Substitutions in a minibinder against a DUF370 protein

The target is a DUF370 domain-containing protein from Bacillota.

Target sequence: MYLHIGDNQMIDIKKILAIFKVHPKKTEKSNPLEHYYKKLIILGSGNIKDVRCYIVTEEYLYGTPITLETIICRYKQLFSS

Starting binder sequence: DGNVLIVVELYLEEFDEDRGIYYYRLDVTIILASGEEHKFTRYFSVPDDDPDFFQKIIRHREEAAEEAMRRARKLLQ

Backbone model:
Amino acid sequence: MYLHIGDNQMIDIKKILAIFKVHPKKTEKSNPLEHYYKKLIILGSGNIKDVRCYIVTEEYLYGTPITLETIICRYKQLFSS
Amino acid sequence: DGNVLIVVELYLEEFDEDRGIYYYRLDVTIILASGEEHKFTRYFSVPDDDPDFFQKIIRHREEAAEEAMRRARKLLQ
């Protein structure tokens, strides 16, 4: 089963370890996920400011402009007949 | 394994300016293939001047995701 995560990027759901989101509250510090050990791939515009959530895999951290709500909805749809 | 989706959301609860301490909340959601959702919450704090500030926040998120997966496996048994 494959999940669309932006930029025509399809990912095998077996590779998804977690989805991370930072809720911006006009935070005074940079997004801690910019300091993550895994290689960061920013989808869409390539601008980290447009990222809405992060998809964690073994090899990469994908920053996507797709909202968390939309990702969850798409995931659930994979199991709907 | 694709039958579970773990979602970890980080919220800044408070910045204590006098002590220089950030207080965070993690809202964790376990989404099963059935559509069932199971949720729990974690709290932690990190001093502003901690030399490992960002890495500690990342560690807390990873630990929360690992705990969520352990709970999910029990739910699926």

However plausible they seem, the structures and binding effects below are computed, not measured.

1. What does E37Y, in the binder's third strand, do to the starting design? Prediction: The design is far less likely to bind, by the model. Binder Glu37 forms a salt bridge with target Lys76, and with tyrosine there the model finds no reliable way to dock the chains. A neutral ring cannot replace the charge pairing, which may explain the loss. The starting design remains the incumbent, the best so far.

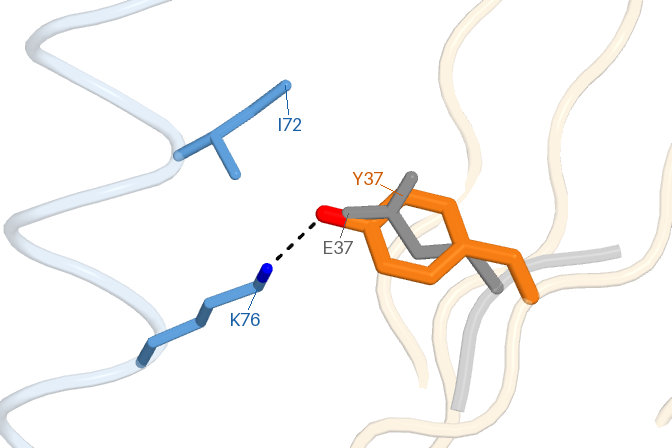
E37Y beside target Ile72 and Lys76, with the old side chain gray, the new one orange and target residues blue. Only one of the repeated predictions is pictured each time, with dashes for its possible hydrogen bonds; the description keeps to bonds found in a majority of the models.

2. How does E9R/Q55S, in the first strand and the helix, compare? Prediction: It is a much poorer predicted binder and is dropped. In the incumbent, binder Glu9 hydrogen-bonds to target His23 and rests against Leu68, while binder Gln55 bonds to the backbone of target His35. The new complex is uncertain. Arginine may be repelled by target Lys21, or serine may be too short, but the effects cannot be separated.

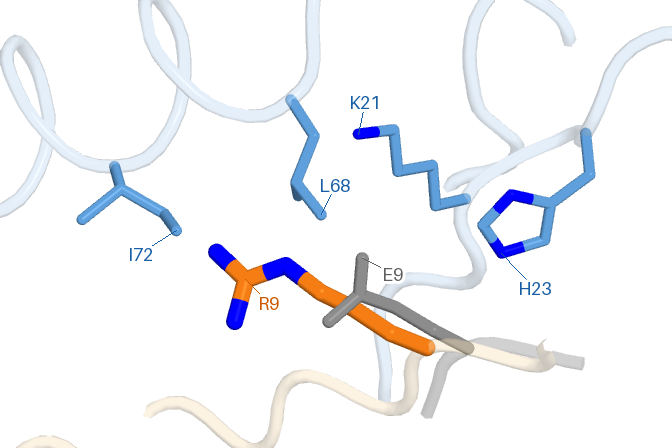
E9R with target Lys21, His23, Leu68 and Ile72.

3. What follows from the loop substitutions N3V/A33L? Prediction: The predicted effect is strongly negative, so the incumbent stays. Binder Asn3 only grazes target Tyr75 and Phe79, and binder Ala33 sits against that same Phe79. No dependable arrangement emerges after the change. Leucine could crowd a spot that suits a small residue, though losing the polar asparagine may also matter.

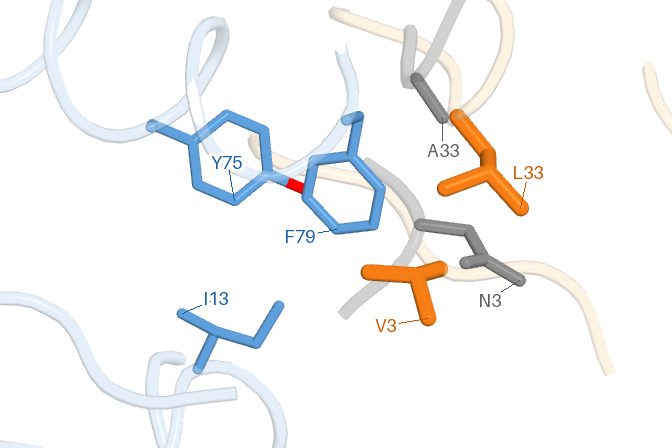
N3V/A33L with target Ile13, Tyr75 and Phe79.

4. How does L12Y, in the first strand, fare? Prediction: A far weaker binder is expected, and leucine is retained. Binder Leu12 just brushes target Lys25, Thr27 and Glu28, yet the tyrosine design cannot be placed with confidence. Such light contacts do not explain so large a loss, though the ring may lack room beside this target loop.

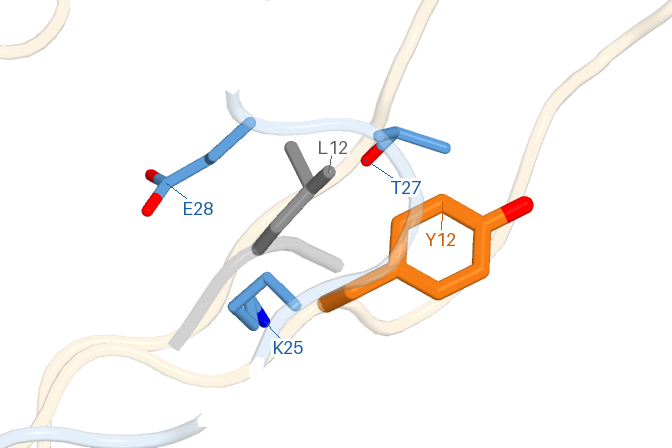
L12Y with target Lys25, Thr27 and Glu28.

5. What happens with Y22W/A33S, in the second strand and a loop? Prediction: This is a better predicted binder and becomes the incumbent. Binder Tyr22 lies against target Lys29, and the larger Trp22 reaches target Glu28 as well. Binder Ser33 keeps alanine's contact with target Phe79. Elsewhere, binder Asn3 gains a hydrogen bond to target Tyr75, while binder Gln55 loses its bond to target His35. The broader ring plausibly covers the target loop better, but neither substitution can be credited alone.

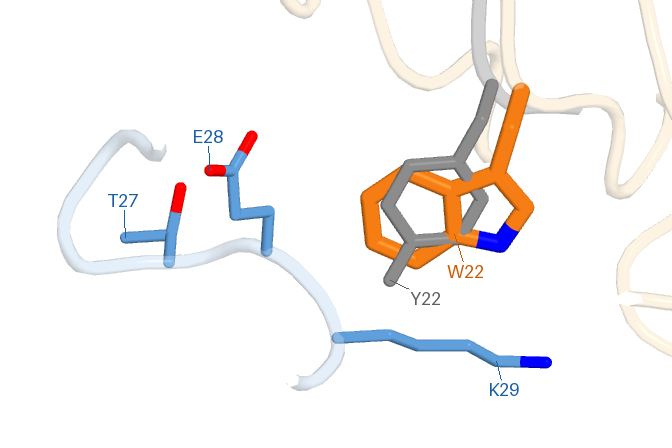
Y22W with target Thr27, Glu28 and Lys29.

6. What is the effect of L10Q/G35D, in the first and third strands? Prediction: The pair is predicted to be harmless but no help, and is not kept. Binder Gln10 preserves leucine's backbone hydrogen bonds with target Lys21 and His23 and its contact with Val22. Binder Asp35 forms a salt bridge with target Lys76, which glycine hardly reaches, but binder Ile31 loses its contact with that lysine. The gains and losses may cancel.

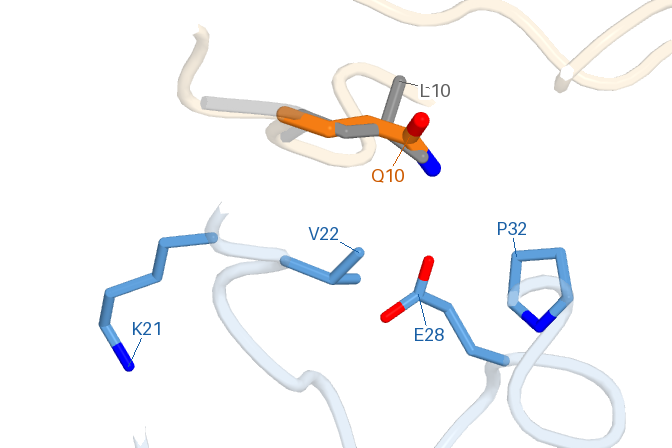
L10Q with target Lys21, Val22, Glu28 and Pro32.

7. Does L12I, in the first strand, change anything? Prediction: The design is about as likely to bind, by the model, and the incumbent stands. Binder Leu12 now touches target Lys25 and Glu28, whereas isoleucine touches only Lys25. Binder Trp22 also parts from target Glu28, which suggests that contact with this glutamate is dispensable.

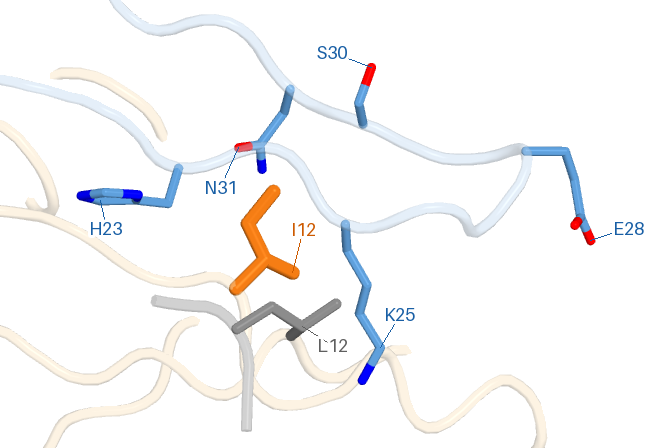
L12I with target His23, Lys25 and Glu28.

8. What does W22P do in the second strand? Prediction: It is predicted to be very harmful and is discarded. Binder Trp22 covers target Glu28 and Lys29, and with proline the binding geometry is unresolved. Proline removes both the aromatic surface and a backbone hydrogen-bond donor, so the strand itself may suffer along with the interface.

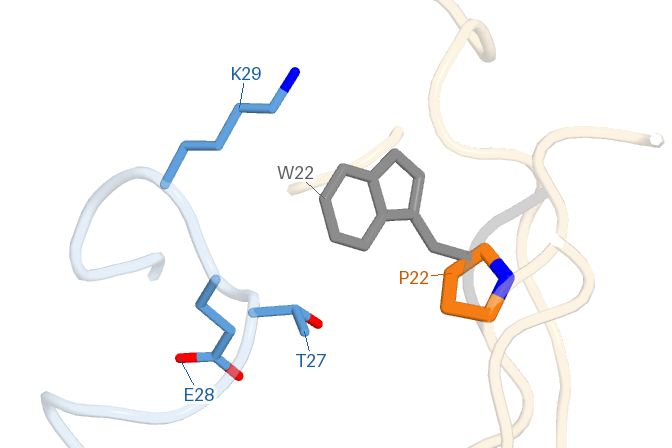
W22P with target Thr27, Glu28 and Lys29.

9. How does L12K/F54L, in the first strand and the helix, fare? Prediction: A weaker binder is expected, so neither substitution is carried forward. Binder Lys12 makes no lasting target contact, where leucine meets target Lys25 and Glu28. Binder Phe54 lies against target Lys29, Pro32 and His35; its replacement keeps Pro32 and trades the others for Tyr36. Lost nonpolar packing at either site could be responsible.

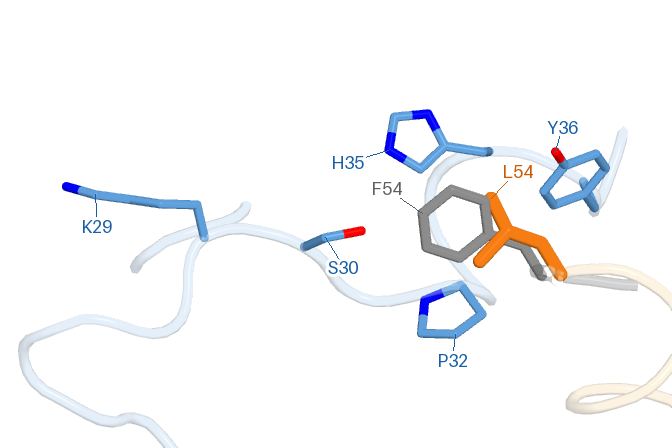
F54L with target Lys29, Pro32, His35 and Tyr36.

10. What comes of W22Q, in the second strand? Prediction: The design is a far poorer predicted binder, and tryptophan stays. Binder Gln22 only skims target Lys29 and lacks tryptophan's contact with Glu28, while binder Asn3 loses its contact with target Ile13 and its bond to Tyr75. A flexible polar chain probably cannot support the lysine's hydrocarbon stem as a tyrosine or tryptophan ring can.

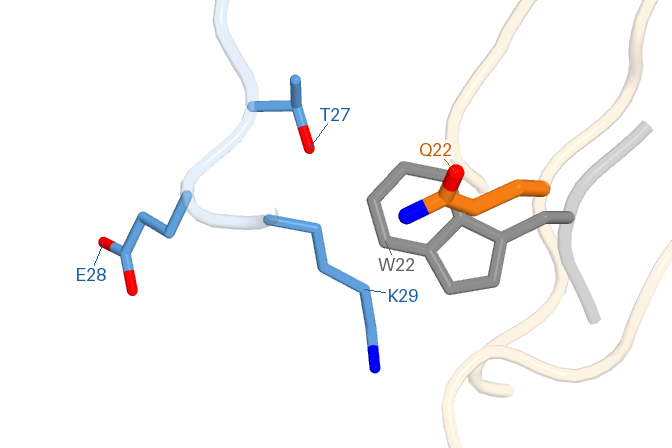
W22Q with target Thr27, Glu28 and Lys29.

11. What results from I31D/R61E, in the second strand and the helix? Prediction: The predicted effect is large and negative, leaving the incumbent in place. Binder Ile31 nestles against target Ile72, Tyr75 and Lys76. Binder Arg61 contacts target Phe20 and Leu33 and hydrogen-bonds to the Lys21 backbone. The new design yields no trustworthy complex. Each substitution brings a carboxylate to a largely nonpolar patch, where shedding water is costly, so either could be at fault.

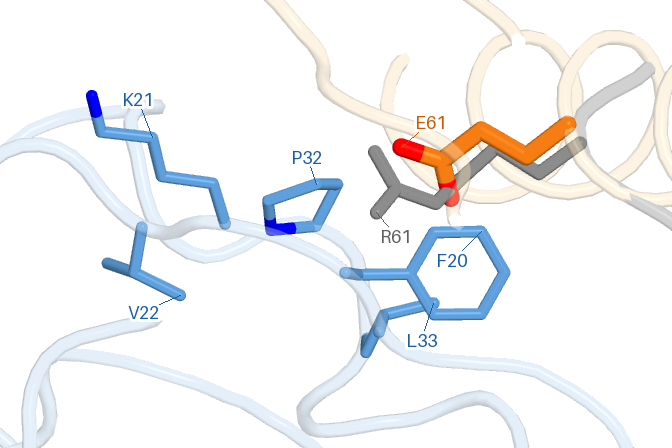
R61E with target Phe20, Lys21 and Leu33.

12. How does L5V, in the first strand, compare with the incumbent? Prediction: It is much less likely to bind, by the model, and is set aside. Binder Leu5 fits against target Ile19 and Tyr75, and its backbone hydrogen-bonds to that tyrosine. With valine, the model cannot settle on a placement. Both residues are hydrophobic, so leucine's reach or shape seems to matter.

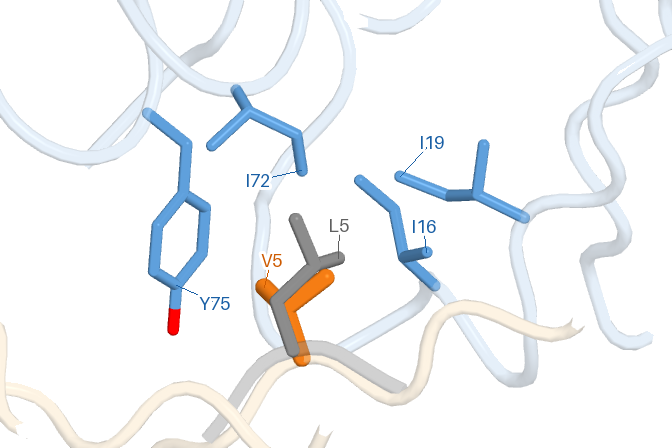
L5V with target Ile16, Ile19, Ile72 and Tyr75.

13. What if a helix substitution joins it, giving L5V/E62A? Prediction: The pair is predicted to be very harmful and is not adopted. Alongside the shortening of binder Leu5, alanine removes the group through which binder Glu62 hydrogen-bonds to target Tyr36, and the docking is again uncertain. Since L5V alone suffices for a large predicted loss, this says little about E62A.

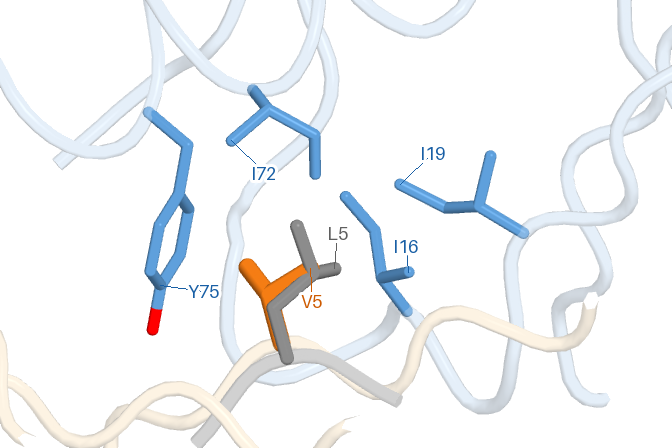
L5V among target Ile16, Ile19, Ile72 and Tyr75.

14. What does F53W/E62D do within the helix? Prediction: This design is expected to be a much weaker binder, and the incumbent holds. Binder Phe53 leans on target Lys29, and binder Glu62 bonds to target Tyr36; their replacements give no convincing interface. Both keep their chemical class, so geometry is a likely cause, whether a ring too wide or an acid too short.

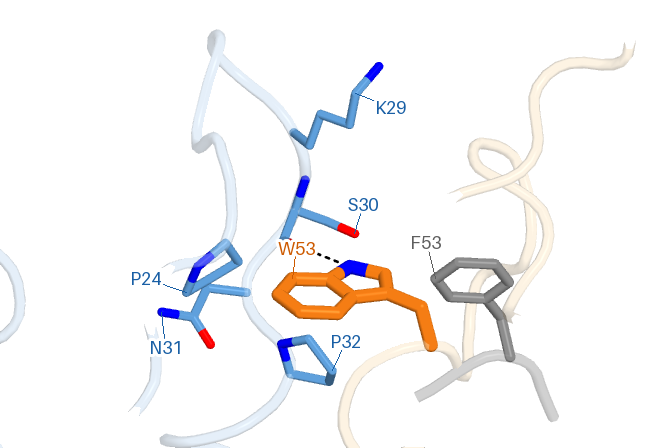
F53W with target Pro24, Lys29 and Pro32.

15. How does S33M/I58W, in a loop and the helix, turn out? Prediction: It is a far poorer predicted binder and is dropped. Binder Ser33 adjoins target Phe79, and binder Ile58 meets target Tyr36. With both enlarged, the model offers no secure fit. Crowding at position 33 would agree with N3V/A33L, but neither design isolates it, and tryptophan may itself be too bulky.

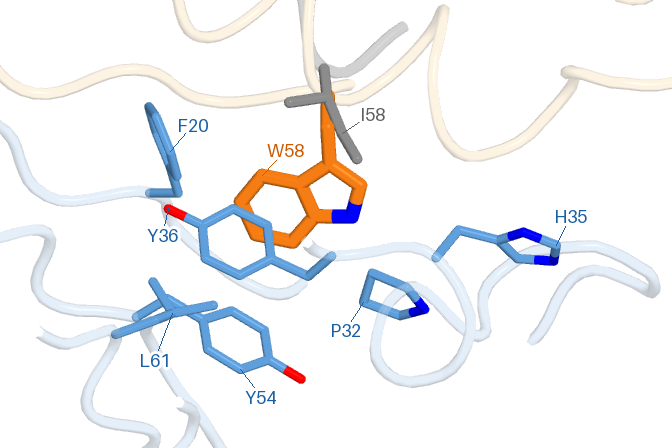
I58W with target Phe20, Pro32, His35 and Tyr36.

16. What is the effect of Y11L, in the first strand? Prediction: The predicted effect is negative, so tyrosine remains. Binder Tyr11 both touches and hydrogen-bonds to target His23, and leucine keeps only the touch. Binder Glu9 gains a salt bridge with target Lys21, but binder Leu10 loses its backbone bond to that residue, and binder Val7 leaves target Ile72. Tyrosine may help hold the whole strand in position.

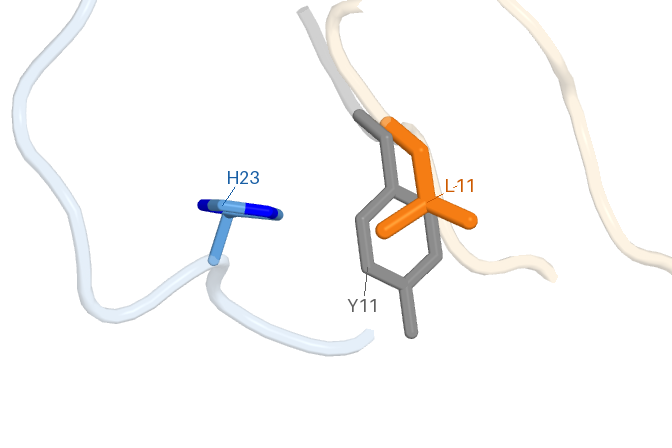
Y11L with target His23.

17. What happens with R61M, in the helix? Prediction: The design is more likely to bind, by the model, and becomes the incumbent. Binder Met61 keeps the contact with target Phe20 while giving up arginine's contact with Leu33 and its bond to the Lys21 backbone. Neighbouring binder Glu62 gains packing against target Tyr36. The contacts alone do not explain the gain, but an uncharged chain is probably easier to bury beside phenylalanine.

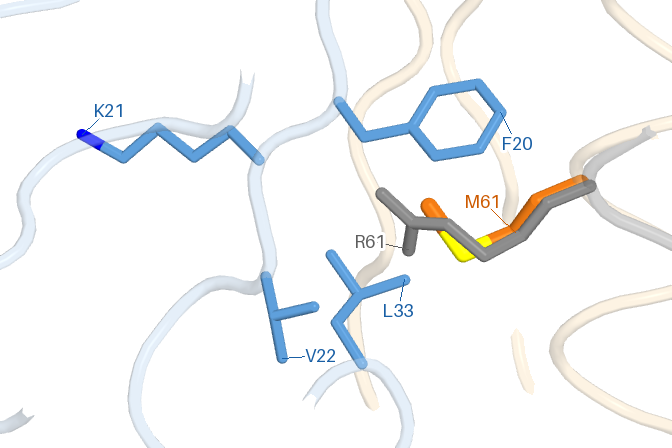
R61M with target Phe20, Lys21, Val22 and Leu33.

18. How does V8W/Y11H, both in the first strand, fare? Prediction: A weaker binder is expected, and the incumbent is kept. Binder Trp8 retains valine's backbone bonds with target Ile19 and Lys21 and its contact with Phe20, adding Ala18 and Val56. However, binder His11 scarcely reaches target His23, binder Glu9 loses its bond to that histidine, and binder Val7 leaves target Ile72. The resemblance to Y11L points to the missing tyrosine, though tryptophan could also shift the strand.

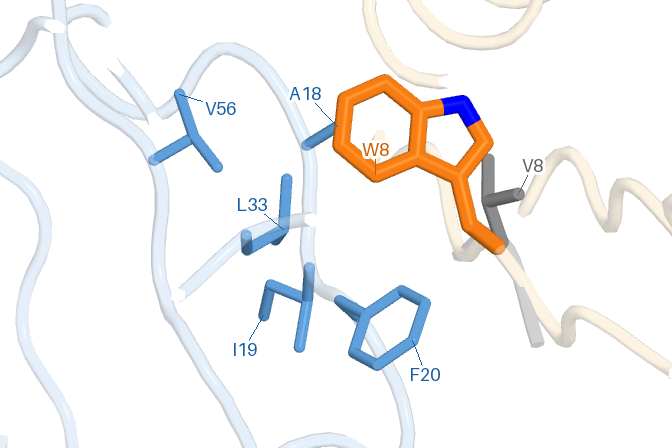
V8W with target Ala18, Ile19, Phe20 and Val56.

The best design overall carries Y22W/A33S/R61M. It is a far better predicted binder than the starting design, and its interface is modelled with confidence.

Final binder sequence: DGNVLIVVELYLEEFDEDRGIWYYRLDVTIILSSGEEHKFTRYFSVPDDDPDFFQKIIRHMEEAAEEAMRRARKLLQ

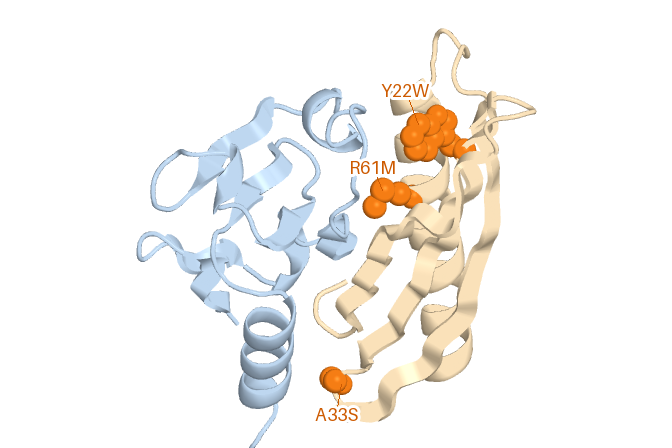
The final complex, with the target pale blue, the binder pale orange and the side chains of Y22W/A33S/R61M as orange spheres.

For this target, the predictions favor a binder strand that pairs with the target's backbone, through binder Ile6, Val8 and Leu10 opposite target Ile19, Lys21 and His23. Along that strand they favor leucine at position 5, reaching target Ile19 and Tyr75, and tyrosine at 11, offering target His23 both a ring and a hydrogen bond. Binder position 12 accepts leucine or isoleucine, and position 10 appears to tolerate glutamine.

Around the strand, they favor an aromatic ring at binder position 22 against target Lys29, uncharged methionine at 61 against target Phe20, and an acid at 37 facing target Lys76. Support is less direct, coming only from paired substitutions, for a small residue at binder position 33, nonpolar residues at 31, 53, 54 and 58, and glutamates at 9 and 62.

The predictions argue against shortening binder Leu5, replacing Tyr11, removing the aromatic ring at 22 or putting tyrosine at 12 or 37. More tentatively, they disfavor acids on the nonpolar patches and extra bulk at 33 or 58. An added salt bridge or a wider contact does not ensure a better predicted binder when existing contacts are lost along the way.